A tryptophan on a strand near the end of the target chain offers a binder a broad, flat ring to lean against. It belongs to an NAD(P)-dependent oxidoreductase of the SDR family, and the sequence used here may be just one domain of that protein.

The target: MGGCRSHAHPITWAGRQHVTAVTQDVRHQPSDELLSAIGGRSVDVLINNAAQGAQHAEPGDIAAEGVLNAVDVNVAGPLRMVQAILPNLLAAPDPVIINVTSRLGSMAAQARGDYSELSTSYAYKISKAAQNMLTISLAHDLAGRVRCWAVHPGKLGH

The starting design, a 64-residue minibinder: SWIFTNYETGEEFEVEVDPNIPPDTEPGMLARAARVLSELARLAEEEGLTEEDLPPSVVPFLRD

Predicted structure:
Amino acid sequence: MGGCRSHAHPITWAGRQHVTAVTQDVRHQPSDELLSAIGGRSVDVLINNAAQGAQHAEPGDIAAEGVLNAVDVNVAGPLRMVQAILPNLLAAPDPVIINVTSRLGSMAAQARGDYSELSTSYAYKISKAAQNMLTISLAHDLAGRVRCWAVHPGKLGH
Amino acid sequence: SWIFTNYETGEEFEVEVDPNIPPDTEPGMLARAARVLSELARLAEEEGLTEEDLPPSVVPFLRD
Repeated sequence: MGGCRSHAHPITWAGRQHVTAVTQDVRHQPSDELLSAIGGRSVDVLINNAAQGAQHAEPGDIAAEGVLNAVDVNVAGPLRMVQAILPNLLAAPDPVIINVTSRLGSMAAQARGDYSELSTSYAYKISKAAQNMLTISLAHDLAGRVRCWAVHPGKLGH
Repeated sequence: SWIFTNYETGEEFEVEVDPNIPPDTEPGMLARAARVLSELARLAEEEGLTEEDLPPSVVPFLRD
């Protein structure tokens, strides 16, 4: 649901302009502040948008800790959020979880070399591939109760 | 635009956000989600953030 910040310049959503912003580091369990802001309300849509990568480096120079951190943010983070909010999602009439992924996380596309000219970190690519597996797993286990989809940017007008 | 994948069916949906469509006429959940995602991307760009630089302390907005 919405972004991660209070809007100084609110934009329009479906006739409502109410936005509540709460800061949460997704590497940690949801804070009491976040849980209180949700309260007992139903949640129609959960969007897991936070992301972390690392610097691109040659294989011999890649910091393994960066890979672990990216998985913590990009994979465990969404899992923590889903676990905390699942009761509120289940209370909604047609709930959905949307995990923001990247084409860079597509193992098939990467194997074909589709993005070979881009200098992107192993941490990011690995974590987004793992996030895709999380999304698939949630989609199957929550089928019929909560929809779980992946999303990534597409081309304009296509 | 935003490409959504339904892993229960394997179907992909491309959703375009038209800034000229009034927000009170947004017809479905995917269209509303795409608009939120576009606004989040715009705000990140205004702050100089990139796909790999988003701070982990940034949490998706809650909707009323």

Every structure and outcome here is computed, with no experiment behind it. Each step mutates the best binder so far, the parent, and is judged against it.

## Step 1: Asparagine on the first strand

If the binder carried N6I, would it hold the target more tightly? No, binding is predicted to weaken. N6 rests against the target's W149, and isoleucine does too, though the binder shifts. A greasier neighbour seems a natural match for tryptophan, so this contact doesn't explain the loss.

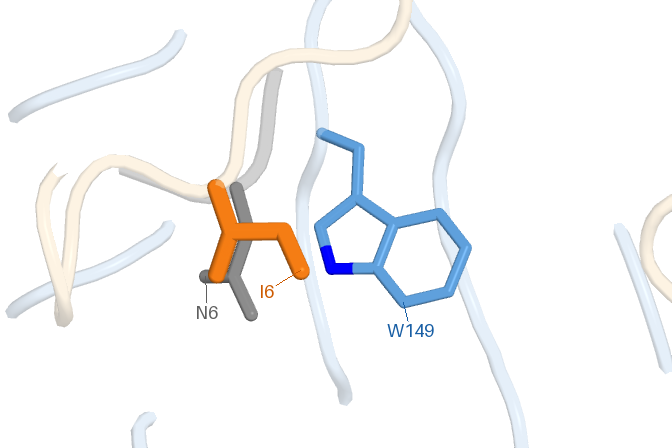
N6I beside target W149, with the old side chain gray, the new one orange and target residues blue. The close-ups each come from a single predicted structure, whose polar contacts are dashed; the text follows the consensus of the predictions, so the two can differ.

## Step 2: Tryptophan to serine

Is W2S an improvement on the parent? No, it is a large predicted setback. On the binder's first strand, W2 covers target V151, H152 and P153. With serine there, no reliable bound arrangement emerges, probably because such a small, polar side chain cannot replace the ring's surface.

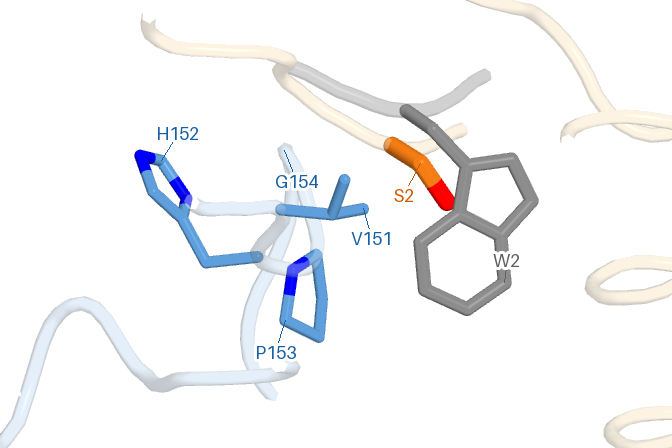
W2S with target V151, H152, P153 and G154.

## Step 3: The third strand

Would a binder with S57E and F61Q outcompete the parent? No, it is expected to lose. Neither third-strand position has a lasting contact with the target before or after. The binder moves, but the contacts offer no clear cause.

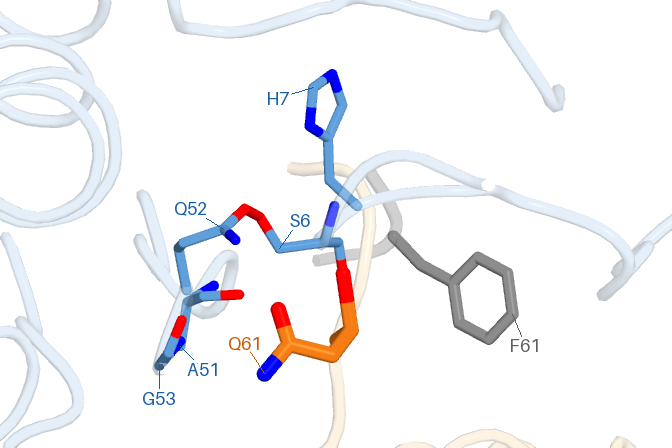
F61Q near target S6, H7, A51, Q52 and G53, with the old binder laid onto the new pose.

## Step 4: A loop and the helix

Are E16F, E39Y and L40I together expected to raise affinity? No, a decrease is expected. Loop residue 16 gives up a faint touch on target H158. On the binder's helix, Y39 reaches target W13 and R16, while position 40 trades target N49 for W13 as the pose changes. New contacts don't guarantee a better interface, and no single mutation can be blamed.

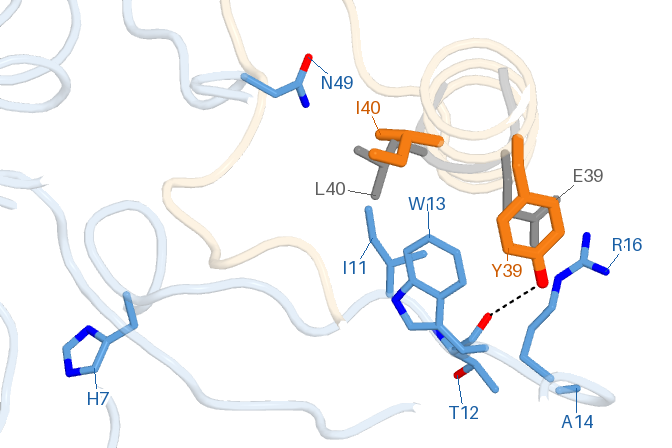
L40I and E39Y among target residues including W13, R16 and N49.

## Step 5: The first residue

Can S1E be regarded as helpful for engaging the target? No, it is modelled as harmful. Serine and glutamate both make a backbone hydrogen bond to target G154. The binder settles differently, but that unchanged bond doesn't tell us why it fares worse.

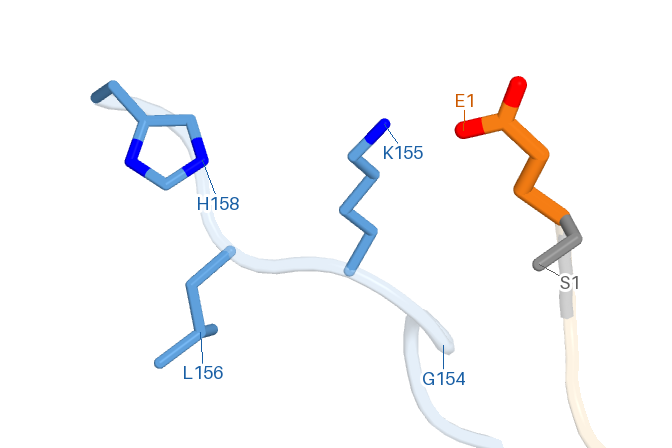
S1E with target G154, K155, L156 and H158.

## Step 6: A ring and a charge

If the binder carried W2Y and L43E, would binding get stronger? Yes, it is predicted to, and this variant becomes the parent. Y2 still lies against target V151 and P153, though no longer H152. Set beside the serine result, that suggests position 2 needs a sizeable ring, not necessarily tryptophan. Helix position 43 has no stable target contact in either form.

The binder also repositions. Its R32 meets target W13, and its P56 and V58 form backbone hydrogen bonds with target Q24 and V22, as paired strands do. Either mutation, or both, could be responsible.

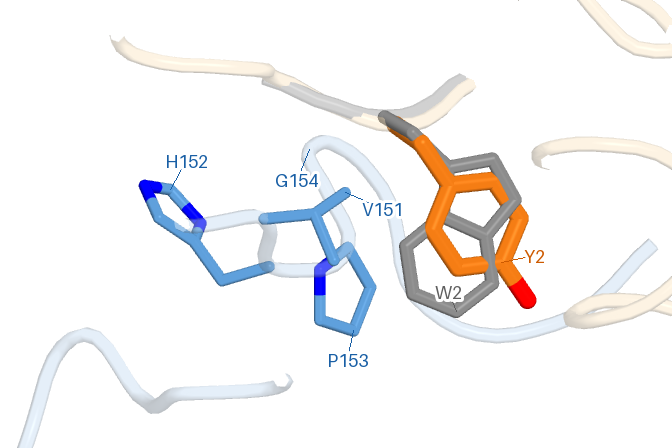
W2Y with target V151, H152, P153 and G154.

## Step 7: Glutamate to glutamine

Does E39Q improve on the parent? No, the prediction gets worse. On the helix, E39 has no steady partner, and glutamine only grazes target I11. Farther away, binder P56, V58 and F61 lose their backbone bonds to target Q24, V22 and D44. That loosened pairing may be the cost, though its link to the missing charge is unclear.

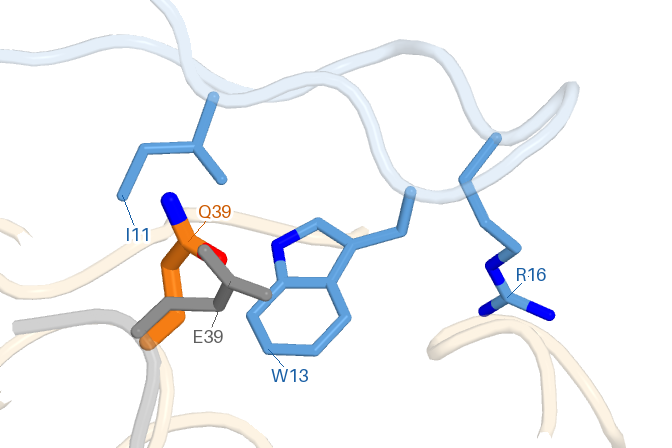
E39Q with target I11, W13 and R16.

## Step 8: Aliphatic replacements

Would the S1L, F4L and L30V variant outcompete the parent? No, it is predicted to lose badly, with no convincing placement on the target. In the parent, S1 bonds to the backbone of target G154, F4 sits among target I98, W149 and V151, and helix residue L30 also meets W149. Shrinking F4 and L30 plausibly hollows out this hydrophobic cluster, although S1L may contribute too.

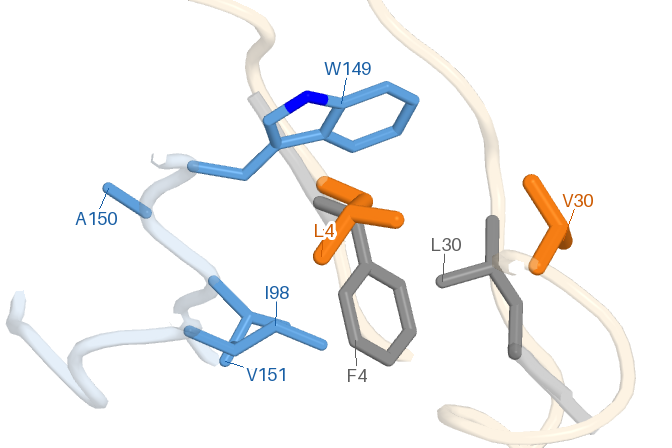
F4L and L30V with target I98, W149, A150 and V151.

## Step 9: Serine to valine

Is S57V expected to increase affinity? No, a drop is expected. In the current parent, third-strand S57 hydrogen-bonds to target N49, both backbone to backbone and through a side chain. Valine loses these bonds and merely brushes target H7 and Q24. The neighbouring backbone bonds from binder P56 and V58 disappear, as does R32's contact with target W13. Valine generally suits strands, but this spot may prefer something polar or unbranched.

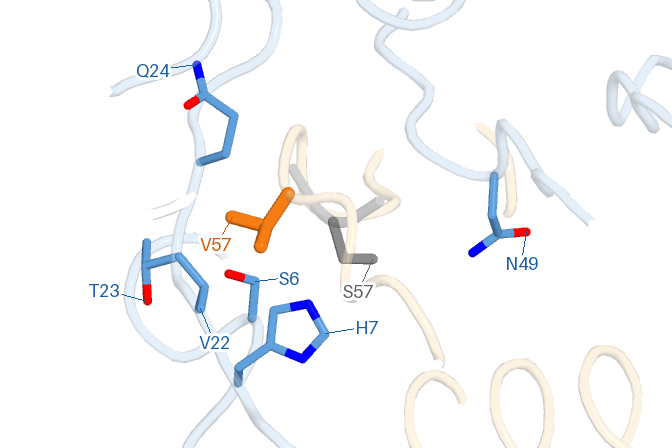
S57V among target residues including H7, V22, Q24 and N49.

## Step 10: Proline in a strand

Can P60L be counted as beneficial? Yes, predicted binding improves, and the mutation is carried forward. Proline already bonds to the backbone of target T20 and touches I38. Leucine keeps both contacts and also nestles against target T20 and L34, so its longer side chain probably fills this largely hydrophobic patch better.

Elsewhere, binder V36 and L37 pick up target V19 and V100, while binder L40 and E51 stop packing against target N49 and Y124.

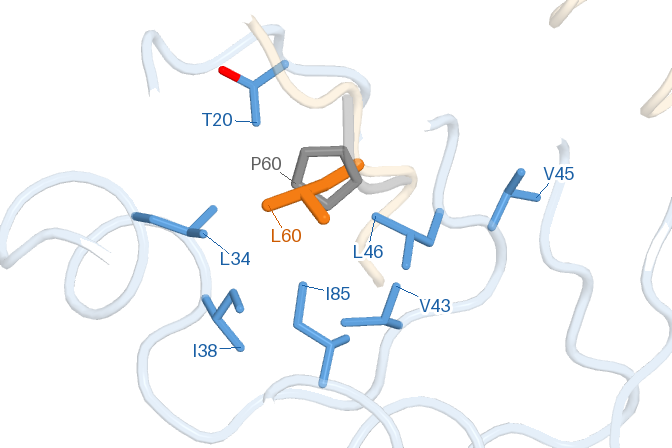
P60L among target residues including T20, L34 and I38.

## Step 11: Proline in a loop

Would P56N make binding stronger? No, it is predicted to stay about the same, so the parent keeps proline. Just ahead of the third strand, both residues bond to the backbone of target Q24 and lie against Q24 and D25. Asparagine adds a hydrogen bond to the backbone of target V26, which may only repay the bonds it gives up with water.

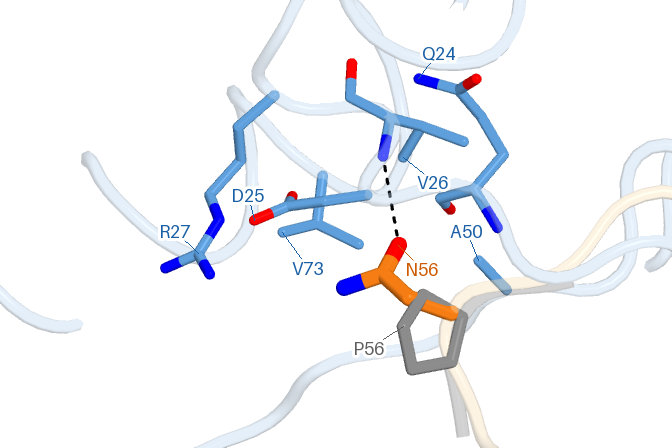
P56N among target residues including Q24, D25 and V26.

## Step 12: Glutamate to tyrosine

Is E8Y an improvement over the parent? No, it is computed to be on par and is left behind. In the loop after the first strand, E8 touches target A143, and tyrosine extends that contact to A139 and H140. Covering more of this helix apparently adds little.

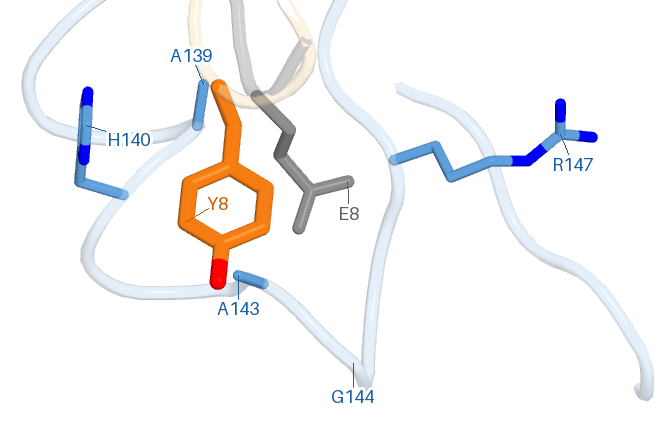
E8Y among target residues including A139, H140 and A143.

## Step 13: Longer side chains

Would a binder with A33Q and S57K outcompete the parent? Plausibly not: the models look evenly matched, and the parent stays. On the helix, A33 hardly reaches target I47 and I98, whereas glutamine packs against I98. K57 exchanges serine's hydrogen bond to target N49 for a scatter of glancing contacts.

Other contacts come and go, with binder L40 regaining target N49 and binder L37 losing V100. Gains and losses may cancel, but serine at 57 is evidently replaceable in this combination.

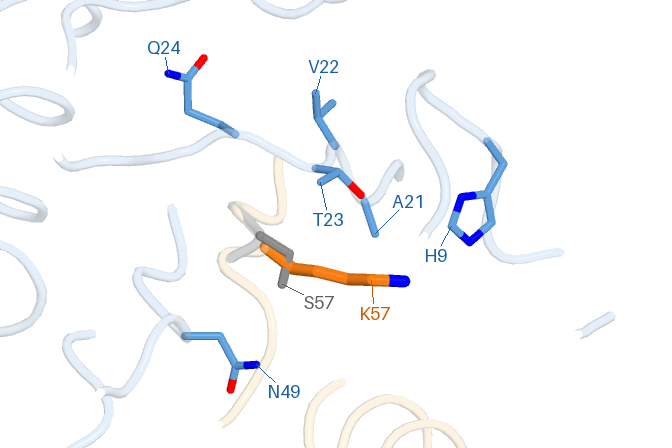
S57K with target H9, A21, V22, T23, Q24 and N49.

## Step 14: Two leucines

Should L37A with L62H increase affinity? No, a large decrease is expected. Helix residue L37 touches target V100 and V151; alanine keeps V151 and meets H152 but loses V100. On the third strand, L62 lies against target I38, R41 and V43. Histidine keeps the backbone bond to target H18 and adds a hydrogen bond to T20, yet lets go of I38 and V43.

The binder shifts, and its Y2, F4 and M29 lose target V151, W149 and V96 respectively. New polar bonds seem poor payment for the lost hydrophobic packing, though the two mutations' shares can't be separated.

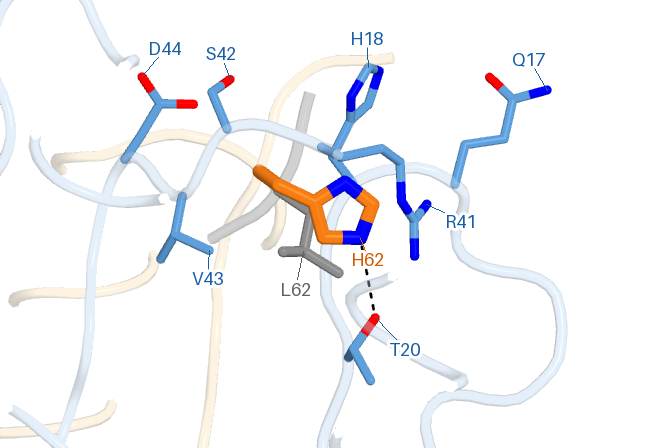
L62H among target residues including H18, T20, R41 and V43.

## Step 15: The helix and the loop beyond

Can A33T, R42E and P55R together be regarded as beneficial? Yes, the modelled interface improves, and all three pass into the parent. T33 turns alanine's faint contacts with target I47 and I98 into real packing. In the loop, P55 only skims target A50, while R55 rests on A51 and forms a backbone bond with it, perhaps helped by the amide hydrogen that proline lacks. Helix position 42 has no steady target partner either way.

Binder L37 also gains target N49, and binder E51 takes over the bond to target G53 from E52, which loses target S121 and Y124. The credit belongs to the set as a whole.

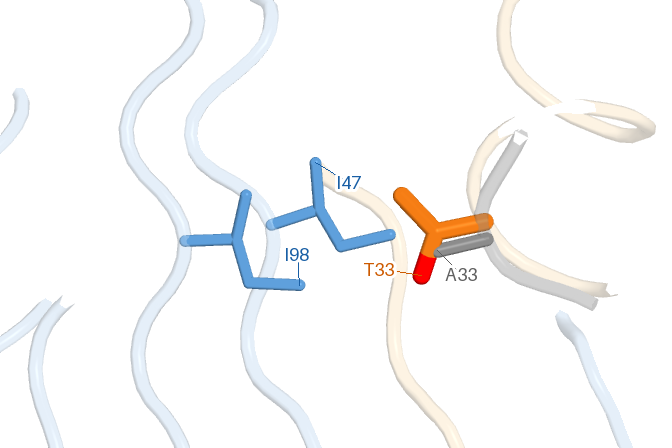
A33T with target I47 and I98.

## Step 16: Helix, loop and strand

If the binder carried R32F, P56N and F61K, would binding strengthen? No, it is predicted to weaken sharply. Position 32 swaps a hydrogen bond to target Q17 for packing against V19 and V45. N56 keeps the backbone bond to target Q24 but loses proline's contact with T23. K61 retains the backbone bonds to target D44 and V45 and lies against those residues and H18, but gives up the ring's contacts with Q17, V19 and I47.

P56N alone was neutral in an earlier parent, so suspicion falls on the other two. Putting a charge where phenylalanine covered hydrophobic residues is a plausible cause, though unproven.

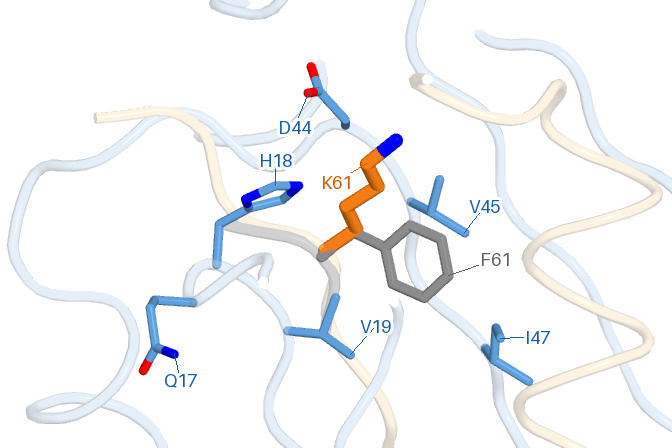
F61K with target Q17, H18, V19, D44, V45 and I47.

## Step 17: Leucine to glutamate

Is L54E an improvement on the parent? No, it is a predicted step backward. Loop residue L54 sits against target D25, Q52 and V73, whereas glutamate only brushes A51. A negative charge probably fits poorly between an aspartate and a valine. The loop's contacts rearrange too: binder E51 bonds to target S102 and Y124, and hands target G53 back to E52.

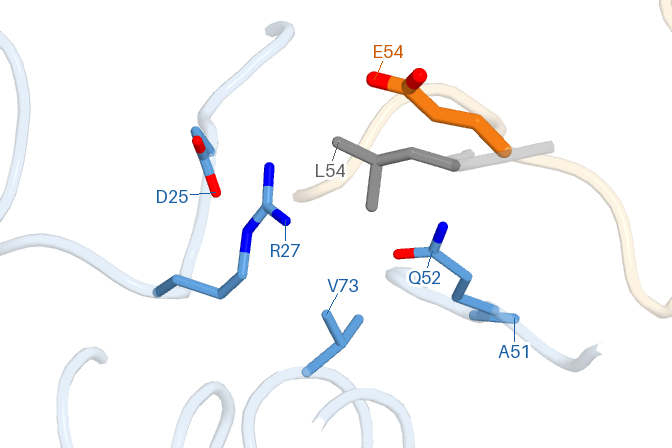
L54E with target D25, R27, A51, Q52 and V73.

## What this target wants

The best design comes from step 15. It carries W2Y, A33T, R42E, L43E, P55R and P60L, and its confidently predicted interface ranks far above the starting one.

Its sequence: SYIFTNYETGEEFEVEVDPNIPPDTEPGMLARTARVLSELAEEAEEEGLTEEDLRPSVVLFLRD

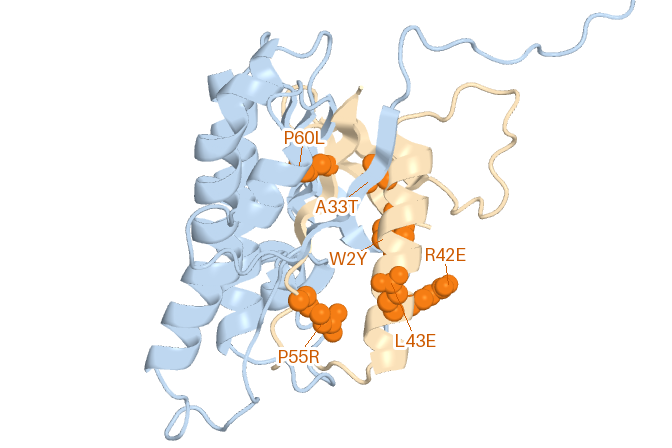
The final complex, with the target pale blue, the binder pale orange and side chains that differ from the start as orange spheres.

The predictions favor a binder that pairs its strands with the target's. The first strand bonds through I3 and T5 to the backbone of target H152 and A150. The third runs between two target strands, with V58, L60 and L62 bonding to target V22, T20 and H18 on one side, and S57, V59 and F61 to the stretch from D44 to A50 on the other.

Around that pairing, they favor hydrophobic side chains with enough reach. The clearest cases are an aromatic ring at binder position 2, over target V151 and P153; leucine at 60, against L34 and I38; and leucine at 54, beside V73. Combined mutations suggest, less firmly, keeping binder F4 and L30 on target W149, along with binder L37, F61 and L62. Threonine at 33 and arginine at 55 fit well in the model, but neither was tried alone.

The models argue against shrinking these hydrophobic anchors or making them charged, and against valine at binder position 57. Extra contacts at positions 8 and 56 bring no predicted gain. Even mutations that look harmless locally, such as S1E, N6I and E39Q, can move the binder or loosen its strand pairing, so each change is best judged across the whole interface.